The target was the UPF0102 protein EUBELI_01043 from Clostridia, possibly a single domain of it.

Target sequence: MAVNKRATGADKEQLAARYLVDNGYTVLERNFRNKTGEIDIIAKKDNYIVFVEVKYRSNNKYGYAVEAVNYRKQQIIRRVAQFYITTRYKSCDIPCRFDVIGIDGETVTHIKNAF

Starting minibinder: MKKTPKELIEELKQLYEEAVEIGFDDERMELILEDIDLYDEDDIEDLETMVSVLKKEIKRYQEAKEEEEEEENQ

Co-folded model of the target and the binder:
């Protein structure tokens, strides 16, 4: 019997990955990492490569499930994404976007083009 | 005759400088170069790929520019 009130980071990313698959995305990578940083999920849909940051909230005082990704984190994600595109697609120019998935309990909020 | 990570990084920087000189100012390549000095022996294959990609993009840009000049002269 599980008495743990919080899911681990891995559990929340699994929920986000499942949400993406259920909504027609193909998950290409999880926890893609280089020397600069990490991207939680990389997926594909409609000719777009979608880089996803997963945000967790177990205690949401203001009723919002998802916080904005701060500017420093956005820049790290953009650098890692460009590394991925260049080395895996051998191109500097692939249609892509950056999404945020917020998880509050089992509630999933998906913000497309979040930054 | 494998290049070291330092040699590959230097080649990338030189290729980027060449690109800027011909007018190929690519913000996406700037993102790649921002942390390039963190790379090491574990990254040789990725560094080689980046060099190959940048060479290809420079060539593509030069060919497109030559096409534009031909159209302007007609």
């Amino acid at each position: 019997m599980a008495v743990n009130k919080r899911a681990t980071g891995a559990d929340k990313e699994q929920l986000a990955a499942r949400y993406l698959v259920d909504n027609g995305y193909t998950v290409l990578e999880r926890n893609f990492r280089n020397k600069t940083g990490e991207i939680d999920i990389i997926a594909k849909k409609d000719n777009y490569i979608v880089f996803v940051e997963v945000k967790y909230r177990s205690n949401n005082k203001y009723g919002y499930a998802v916080e904005a990704v701060n500017y420093r984190k956005q820049q790290i994600i953009r650098r890692v994404a460009q590394f991925y595109i260049t080395t895996r697609y051998k191109s500097c120019d692939i249609p892509c976007r950056f999404d945020v998935i917020g998880i509050d309990g089992e509630t999933v909020t998906h913000i497309k083009n979040a930054f | 005759m494998k290049k070291t990570p330092k040699e590959l990084i230097e080649e990338l920087k030189q290729l980027y400088e060449e690109a800027v000189e011909i007018g190929f100012d690519d913000e996406r390549m700037e993102l790649i170069l921002e942390d390039i000095d963190l790379y090491d022996e574990d990254d040789i294959e990725d560094l080689e790929t980046m060099v190959s990609v940048l060479k290809k993009e420079i060539k593509r840009y030069q060919e497109a520019k030559e096409e534009e000049e031909e159209e302007e002269n007609q």

All structures and outcomes here were computed, and none was confirmed by experiment.

## Mutant 1: D40L/D43H

Binder loop residues D40 and D43 both formed salt bridges with target K35. With D40L/D43H, predicted binding became much worse than for the starting design, which remained the incumbent, or best design so far. The mutant could not be placed reliably on the target, perhaps because neither leucine nor a mostly neutral histidine offsets a lysine's charge.

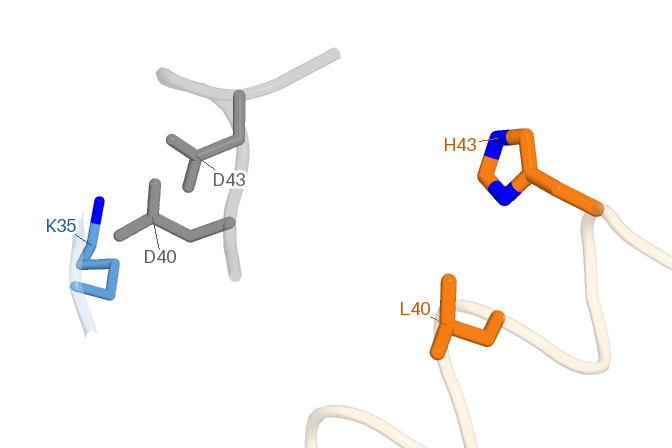
D40L/D43H is overlaid on the earlier pose near target K35, with old side chains gray, new ones orange and target residues blue. Only one of the repeated predictions is pictured each time, with dashes for its possible hydrogen bonds; a bond that most other predictions lack is treated as absent in the text.

## Mutant 2: D26I/D40E

In the binder's loops, D26 grazed target C92 and D40 paired with target K35. Relative to the incumbent, D26I/D40E made a poorer predicted binder. I26 found no lasting contact, and E40 only brushed K35. Binder Y39 also lost its hydrogen bond to target N34, and binder D46 its salt bridge to target R88. Keeping the charge at position 40 apparently did not preserve the geometry.

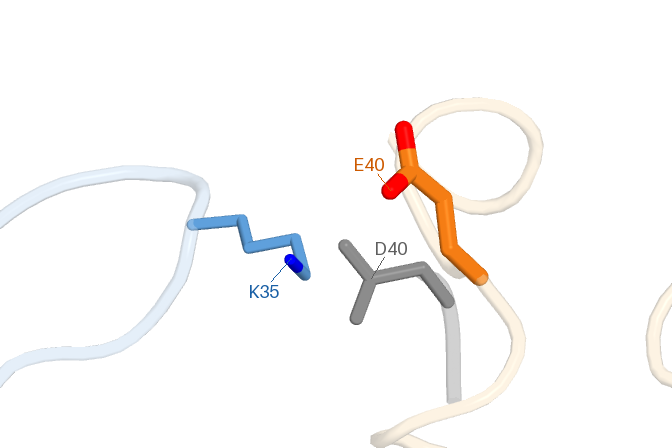
D40E is shown with target K35.

## Mutant 3: Y39H/M50H

Binder loop residue Y39 hydrogen-bonded to target N34 and lay against K35 and F83, while M50, in helix 3, touched target F83 and T87. In short, the prediction for Y39H/M50H was much worse. No dependable pose emerged. Polar histidines probably made poor neighbors for the nonpolar ring of F83.

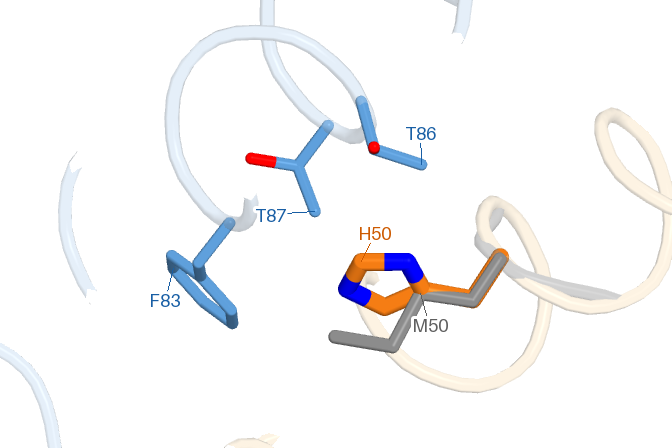
M50H is overlaid on the earlier pose beside target F83, T86 and T87.

## Mutant 4: D35S/D43E

D35, in binder helix 2, hydrogen-bonded to target T36 and formed a salt bridge with R79; the binder's D43 paired with target K35. On evaluation, D35S/D43E was predicted to bind far more weakly than the incumbent. Its placement was uncertain. A short, uncharged serine may have left R79 unsatisfied, though the longer acid at 43 could have contributed.

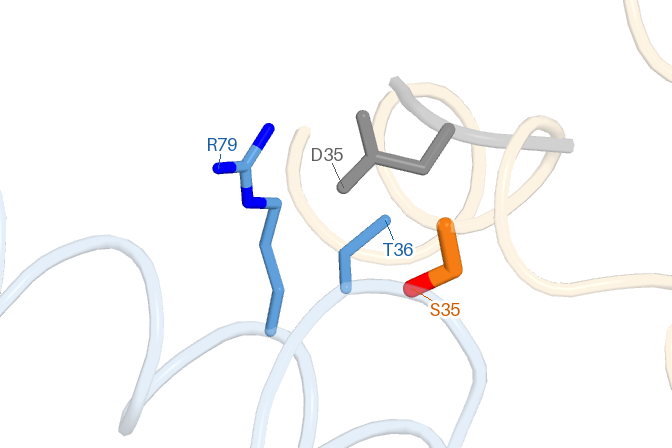
D35S appears with target T36 and R79.

## Mutant 5: R28K/V53A

R28, in binder helix 2, touched target Q82, hydrogen-bonded to the C92 backbone and paired with D93. V53, in helix 3, rested against target T86, K90 and S91. The computed result for R28K/V53A was weaker binding. K28 kept Q82 and the salt bridge but lost the hydrogen bond, while A53 reached only K90. Alanine plausibly left unfilled some space that valine had occupied.

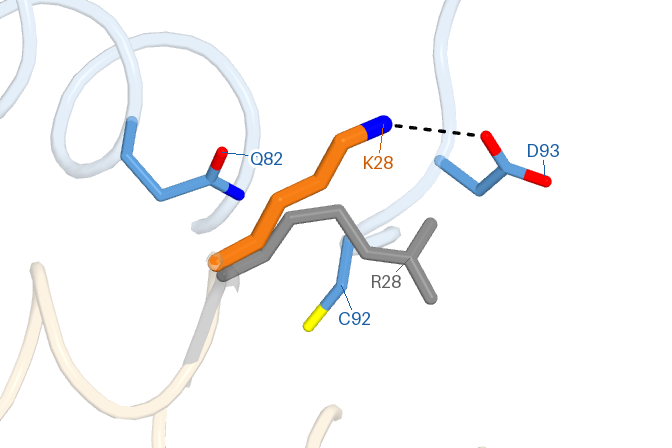
R28K is drawn with target Q82, C92 and D93.

## Mutant 6: R28N/D46S/T49E

The binder's R28 engaged target Q82, C92 and D93. In helix 3, D46 touched target F83 and T87 and paired with R88, while T49 met target T87 and K90. When R28N/D46S/T49E was applied, the interaction was expected to weaken sharply. The model offered no trustworthy pose. Removing charged partners at separate sites may have been too much at once.

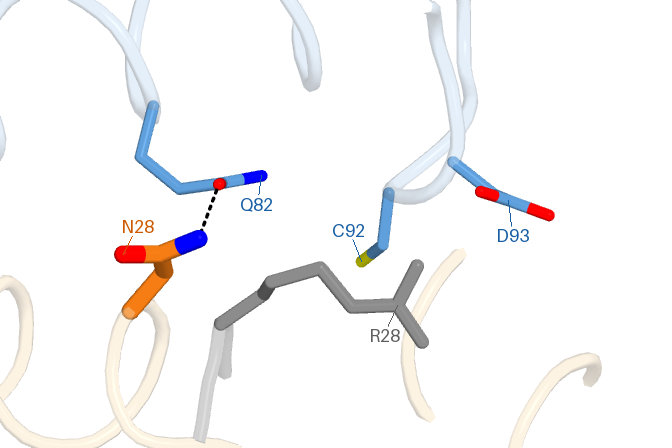
R28N is shown beside target Q82, C92 and D93.

## Mutant 7: D35E/L38M/E57S

Binder D35 held target T36 and R79, its helix 2 neighbor L38 leaned on target K35, and E57, in helix 3, touched target C92. With D35E/L38M/E57S, predicted binding stayed about where it was, and the incumbent was retained. E35 still touched R79 but lost its polar bonds, S57 only skimmed C92, and binder D46 lost its salt bridge. M38 reached both K35 and T36, so added packing may have offset those losses.

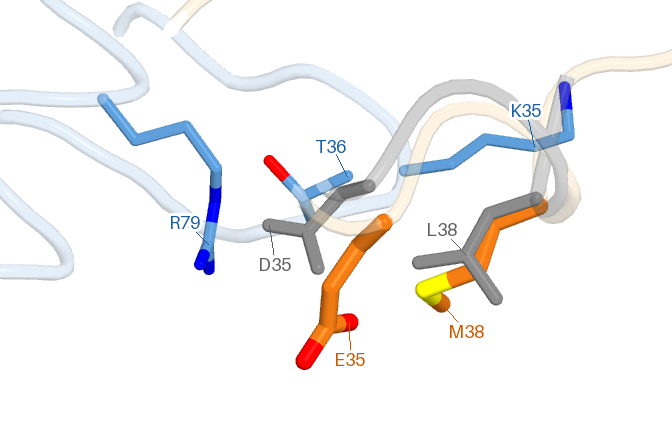
D35E and L38M appear with target K35, T36 and R79.

## Mutant 8: L31M/D42L/M50K

L31, in binder helix 2, lay against target R79 and Q82, loop residue D42 grazed target K35, and M50 covered target F83 and T87. Compared with the incumbent, L31M/D42L/M50K gave a much poorer predicted binder. No convincing complex formed. Lysine at 50 was a likely culprit, bringing positive charge to a nonpolar contact on an already basic surface, but it was not tested alone.

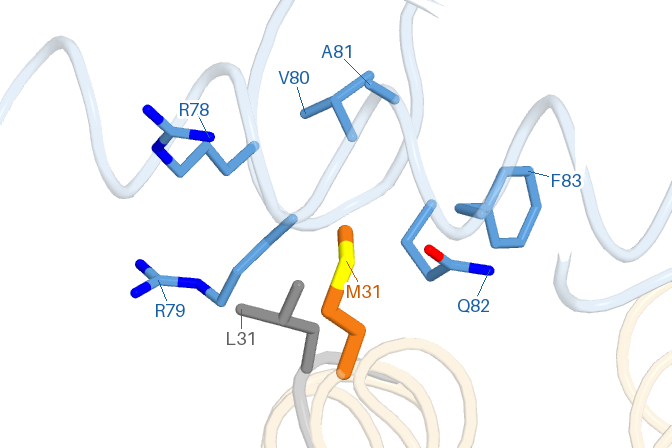
L31M is overlaid on the earlier pose beside target residues R78 through F83.

## Mutant 9: Y39F/M50I

Binder Y39 and M50 both touched target F83, and Y39 also hydrogen-bonded to target N34. Put briefly, the prediction for Y39F/M50I was much better, and it became the incumbent. F39 gave up the hydrogen bond but nestled against target N34, K35 and F83, while I50 kept F83 and T87. A fully nonpolar ring and a stiffer, branched side chain probably suited this patch, although their separate contributions were unknown.

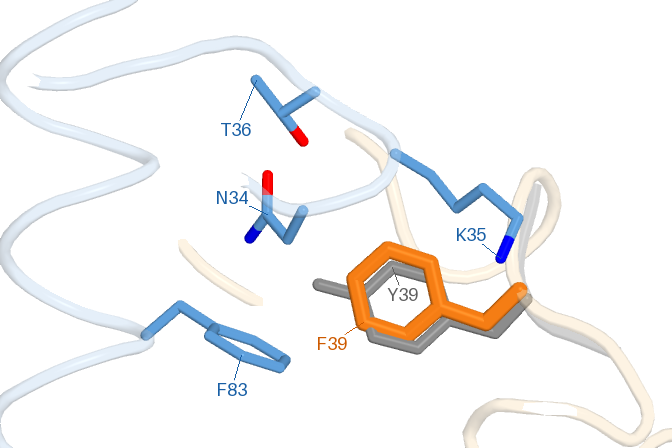
Y39F is drawn among target N34, K35, T36 and F83.

## Mutant 10: E34D/V53A/E57L

E34, in binder helix 2, touched target R79, V53 met target T86 and K90, and E57 brushed target C92. Once evaluated, E34D/V53A/E57L was expected to bind far more weakly than the incumbent. D34 gained a salt bridge with R79 and L57 settled against C92, but A53 retained only a glancing contact with T86. As in mutant 5, shrinking the valine may have been costly.

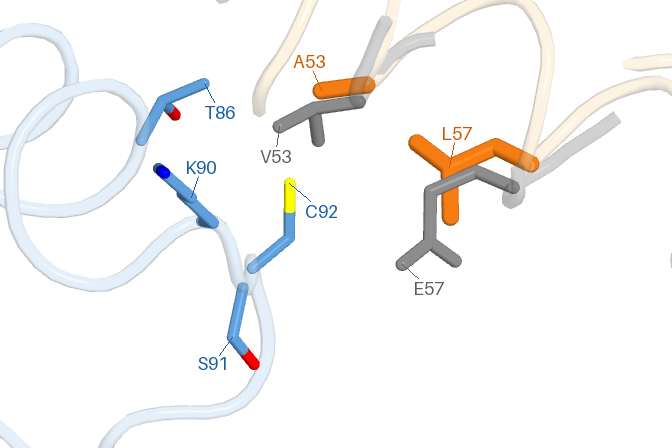
V53A and E57L are shown with target T86, K90, S91 and C92.

## Mutant 11: R28Q/F39Y/I50M

Binder R28 engaged target Q82, C92 and D93, while F39 and I50 flanked target F83. For R28Q/F39Y/I50M, the computation gave much weaker binding. Q28 kept only Q82. Y39 regained its hydrogen bond to target N34 but left K35, and M50 touched the same residues as I50. Undoing mutant 9 could account for much of the drop, leaving the effect of R28Q unclear.

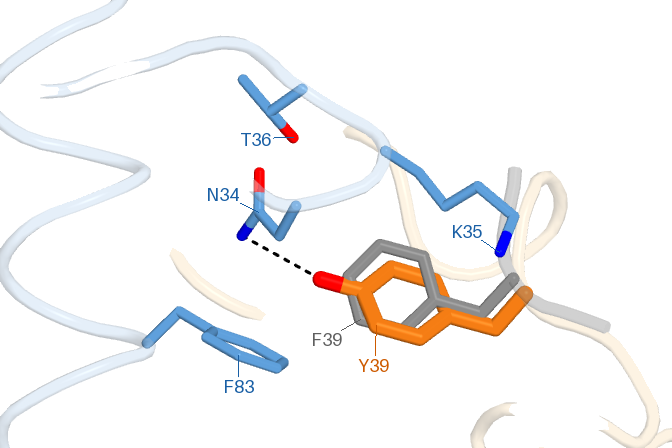
F39Y appears among target N34, K35, T36 and F83.

## Mutant 12: T49N/V53Y

On binder helix 3, T49 touched target T87, and V53 touched target T86 and K90. With T49N/V53Y applied, the interaction was predicted to weaken greatly. The binder's position became unreliable. Tyrosine may have been too bulky for the valine's site, and asparagine lacked threonine's methyl group for packing.

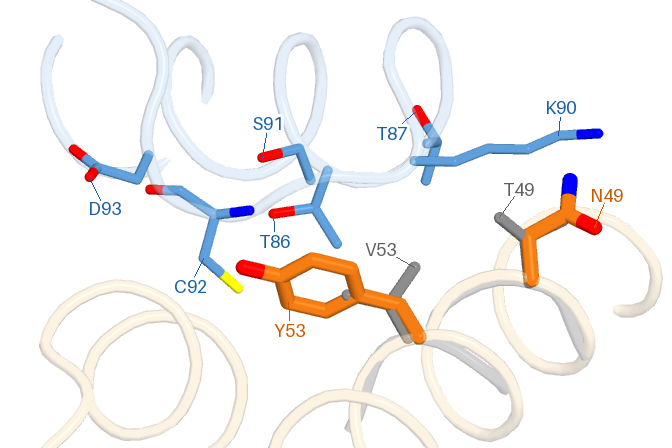
T49N/V53Y is overlaid on the earlier pose near target T86, T87 and K90 through D93.

## Mutant 13: D35Q/L38E/F39W

Binder D35 bonded to target T36 and R79, L38 touched target K35, and F39 met target N34, K35 and F83. For D35Q/L38E/F39W, modelled binding got much worse. Q35 hydrogen-bonded to N34, T36 and the R79 backbone, but E38 made no stable contact and W39 kept only F83. Binder D46 also lost target T87 and R88. The new hydrogen bonds apparently could not make up for the lost packing and charge pairing.

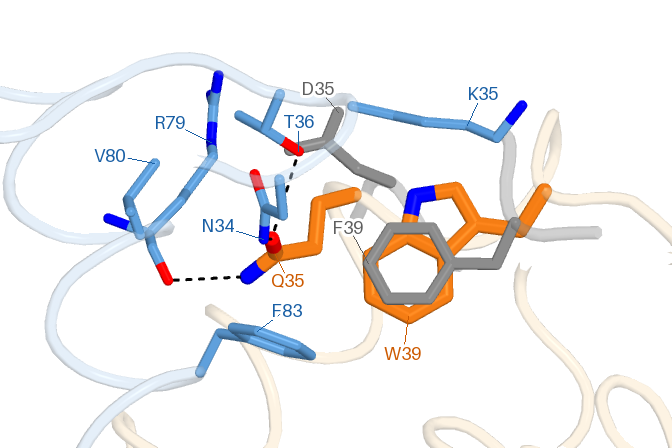
D35Q and F39W are drawn with target N34, K35, T36, R79, V80 and F83.

## Mutant 14: F24A/R28P/D43Y

Binder loop residue F24 had no consistent target contact, R28 engaged target Q82, C92 and D93, and D43 paired with target K35. Relative to the incumbent, F24A/R28P/D43Y made a better predicted binder and took its place. A24 stayed off the interface, and P28 touched Q82 and C92 without arginine's polar bonds. Y43 traded a salt bridge for packing against target N34, K35 and F83. That broader coverage may have helped, as might proline stiffening the start of helix 2, but neither was isolated.

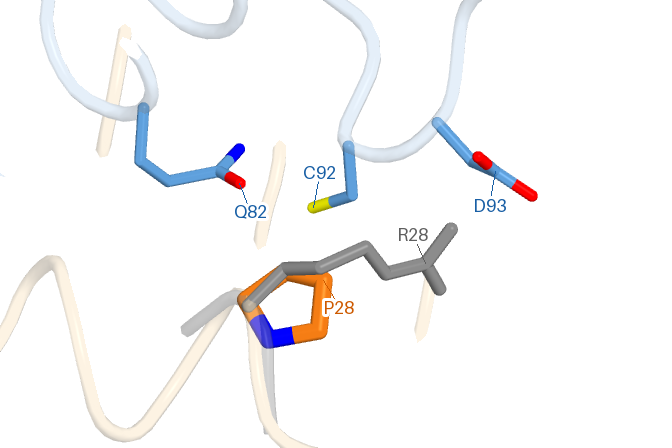
R28P is shown beside target Q82, C92 and D93.

## Mutant 15: I32F/E34L/D46E

In binder helix 2, I32 touched target Q82 and E34 touched target R79; D46 met target F83 and T87 and paired with R88. Summed up, the prediction for I32F/E34L/D46E was far worse. F32 spread onto F83 and T86, and L34 stayed against R79, adding a hydrogen bond through its backbone. However, E46 lost the salt bridge, and binder F39 lost all its target contacts. The new ring may have displaced F39 from F83.

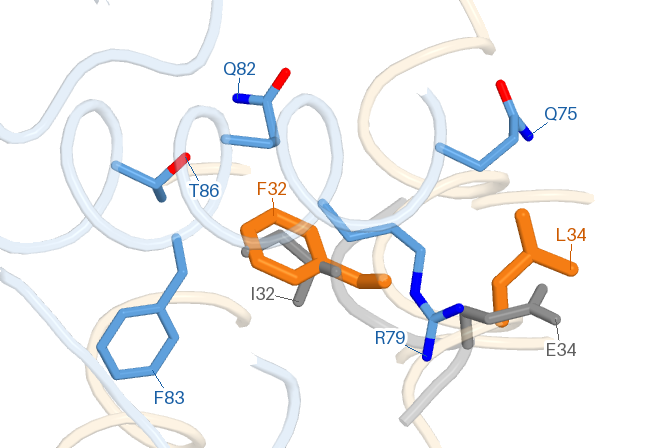
I32F and E34L appear with target Q75, R79, Q82, F83 and T86.

## Mutant 16: F39L/Y43H/D46E

Binder F39 and Y43 both lay against target N34, K35 and F83, and D46 paired with target R88. On evaluation, F39L/Y43H/D46E showed far weaker predicted binding than the incumbent. L39 had no persistent contact, H43 reached only K35, and E46 again lacked the salt bridge. The smaller loop side chains seemed unable to cover F83.

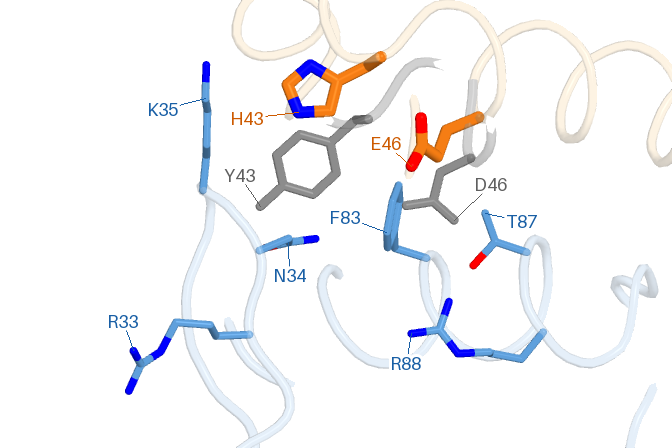
Y43H and D46E are drawn with target R33, N34, K35, F83, T87 and R88.

## Mutant 17: F39T/Y43Q/I50V

Binder F39, Y43 and I50 all converged on target F83. The computed outcome for F39T/Y43Q/I50V was much weaker binding. No credible pose remained. Replacing both rings with polar groups while shortening the isoleucine probably dismantled the hydrophobic cluster.

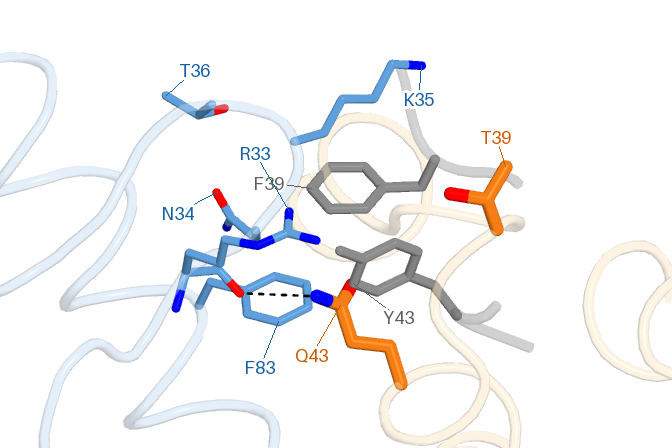
F39T and Y43Q are shown with target R33 through T36 and F83.

## Mutant 18: D35S/V53T

Binder D35 held target T36 and R79, and V53 rested on target T86, K90 and S91. When D35S/V53T was applied, the interaction was expected to weaken markedly. The pose shifted, neither new residue kept a regular contact, and binder F39 left target N34 and K35. Threonine resembles valine in shape, so its polarity, the lost charge at 35, or both may have been responsible.

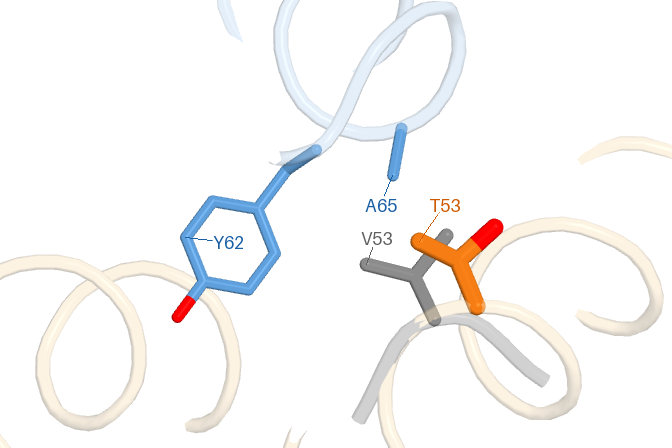
V53T is shown with the old binder laid onto the new pose, alongside target Y62 and A65.

## Mutant 19: E34S/D35E/Y43F

Binder E34 and D35 both touched target R79, D35 also bonded to target T36, and Y43 met target N34, K35 and F83. With E34S/D35E/Y43F, predicted binding got much worse. The complex could not be modelled with confidence, so contacts offered no explanation. D35E had been tolerated in mutant 7, but here it may have compounded the loss of the neighboring acid or the tyrosine hydroxyl.

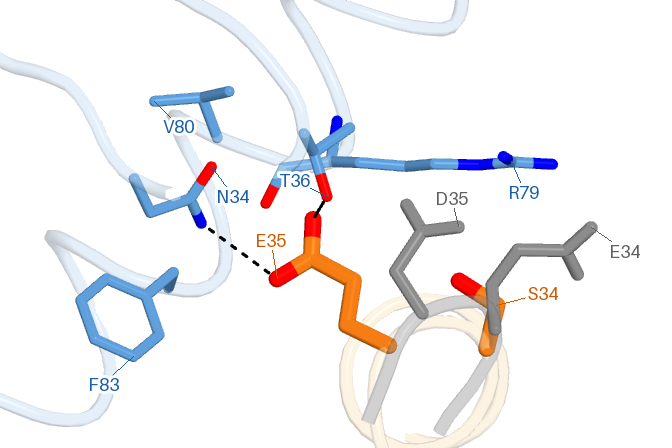
E34S and D35E appear with target N34, T36, R79, V80 and F83.

## The final design and the target's preferences

Mutant 14 was the best overall, carrying F24A/R28P/Y39F/D43Y/M50I relative to the start. It had a confidently modelled interface and was predicted to bind far better than the starting design.

Final sequence: MKKTPKELIEELKQLYEEAVEIGADDEPMELILEDIDLFDEDYIEDLETIVSVLKKEIKRYQEAKEEEEEEENQ

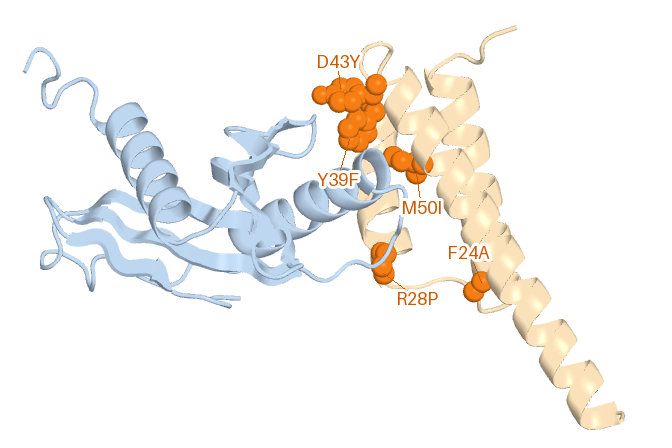
The final complex is shown with the target pale blue, the binder pale orange and the substituted side chains as orange spheres.

The predictions favored a hydrophobic cluster around target F83, built from binder F39, Y43 and I50, with the two rings also covering target N34 and K35. Nonpolar side chains extended the interface on the binder's helices: P28, L31 and I32 against target Q82, L38 against target K35, and V53 against target T86, K90 and S91. Binder T49 and E57 added contacts along that same stretch of the target.

Around this core, the predictions favored short acids facing the target's basic residues: binder D35 with target R79, D40 with K35, and D46 with R88. Glutamate did not reproduce those salt bridges, although mutant 7 showed that some could be lost with little predicted cost.

Because substitutions always came in groups, the warnings for individual positions remain inferences. The predictions argued against polar or positive residues at binder position 50, small or polar residues or tryptophan at 39, serine at 35, and shrinking, enlarging or adding polarity to V53. Above all, they disfavored gaining hydrogen bonds or salt bridges at the expense of close packing on the target.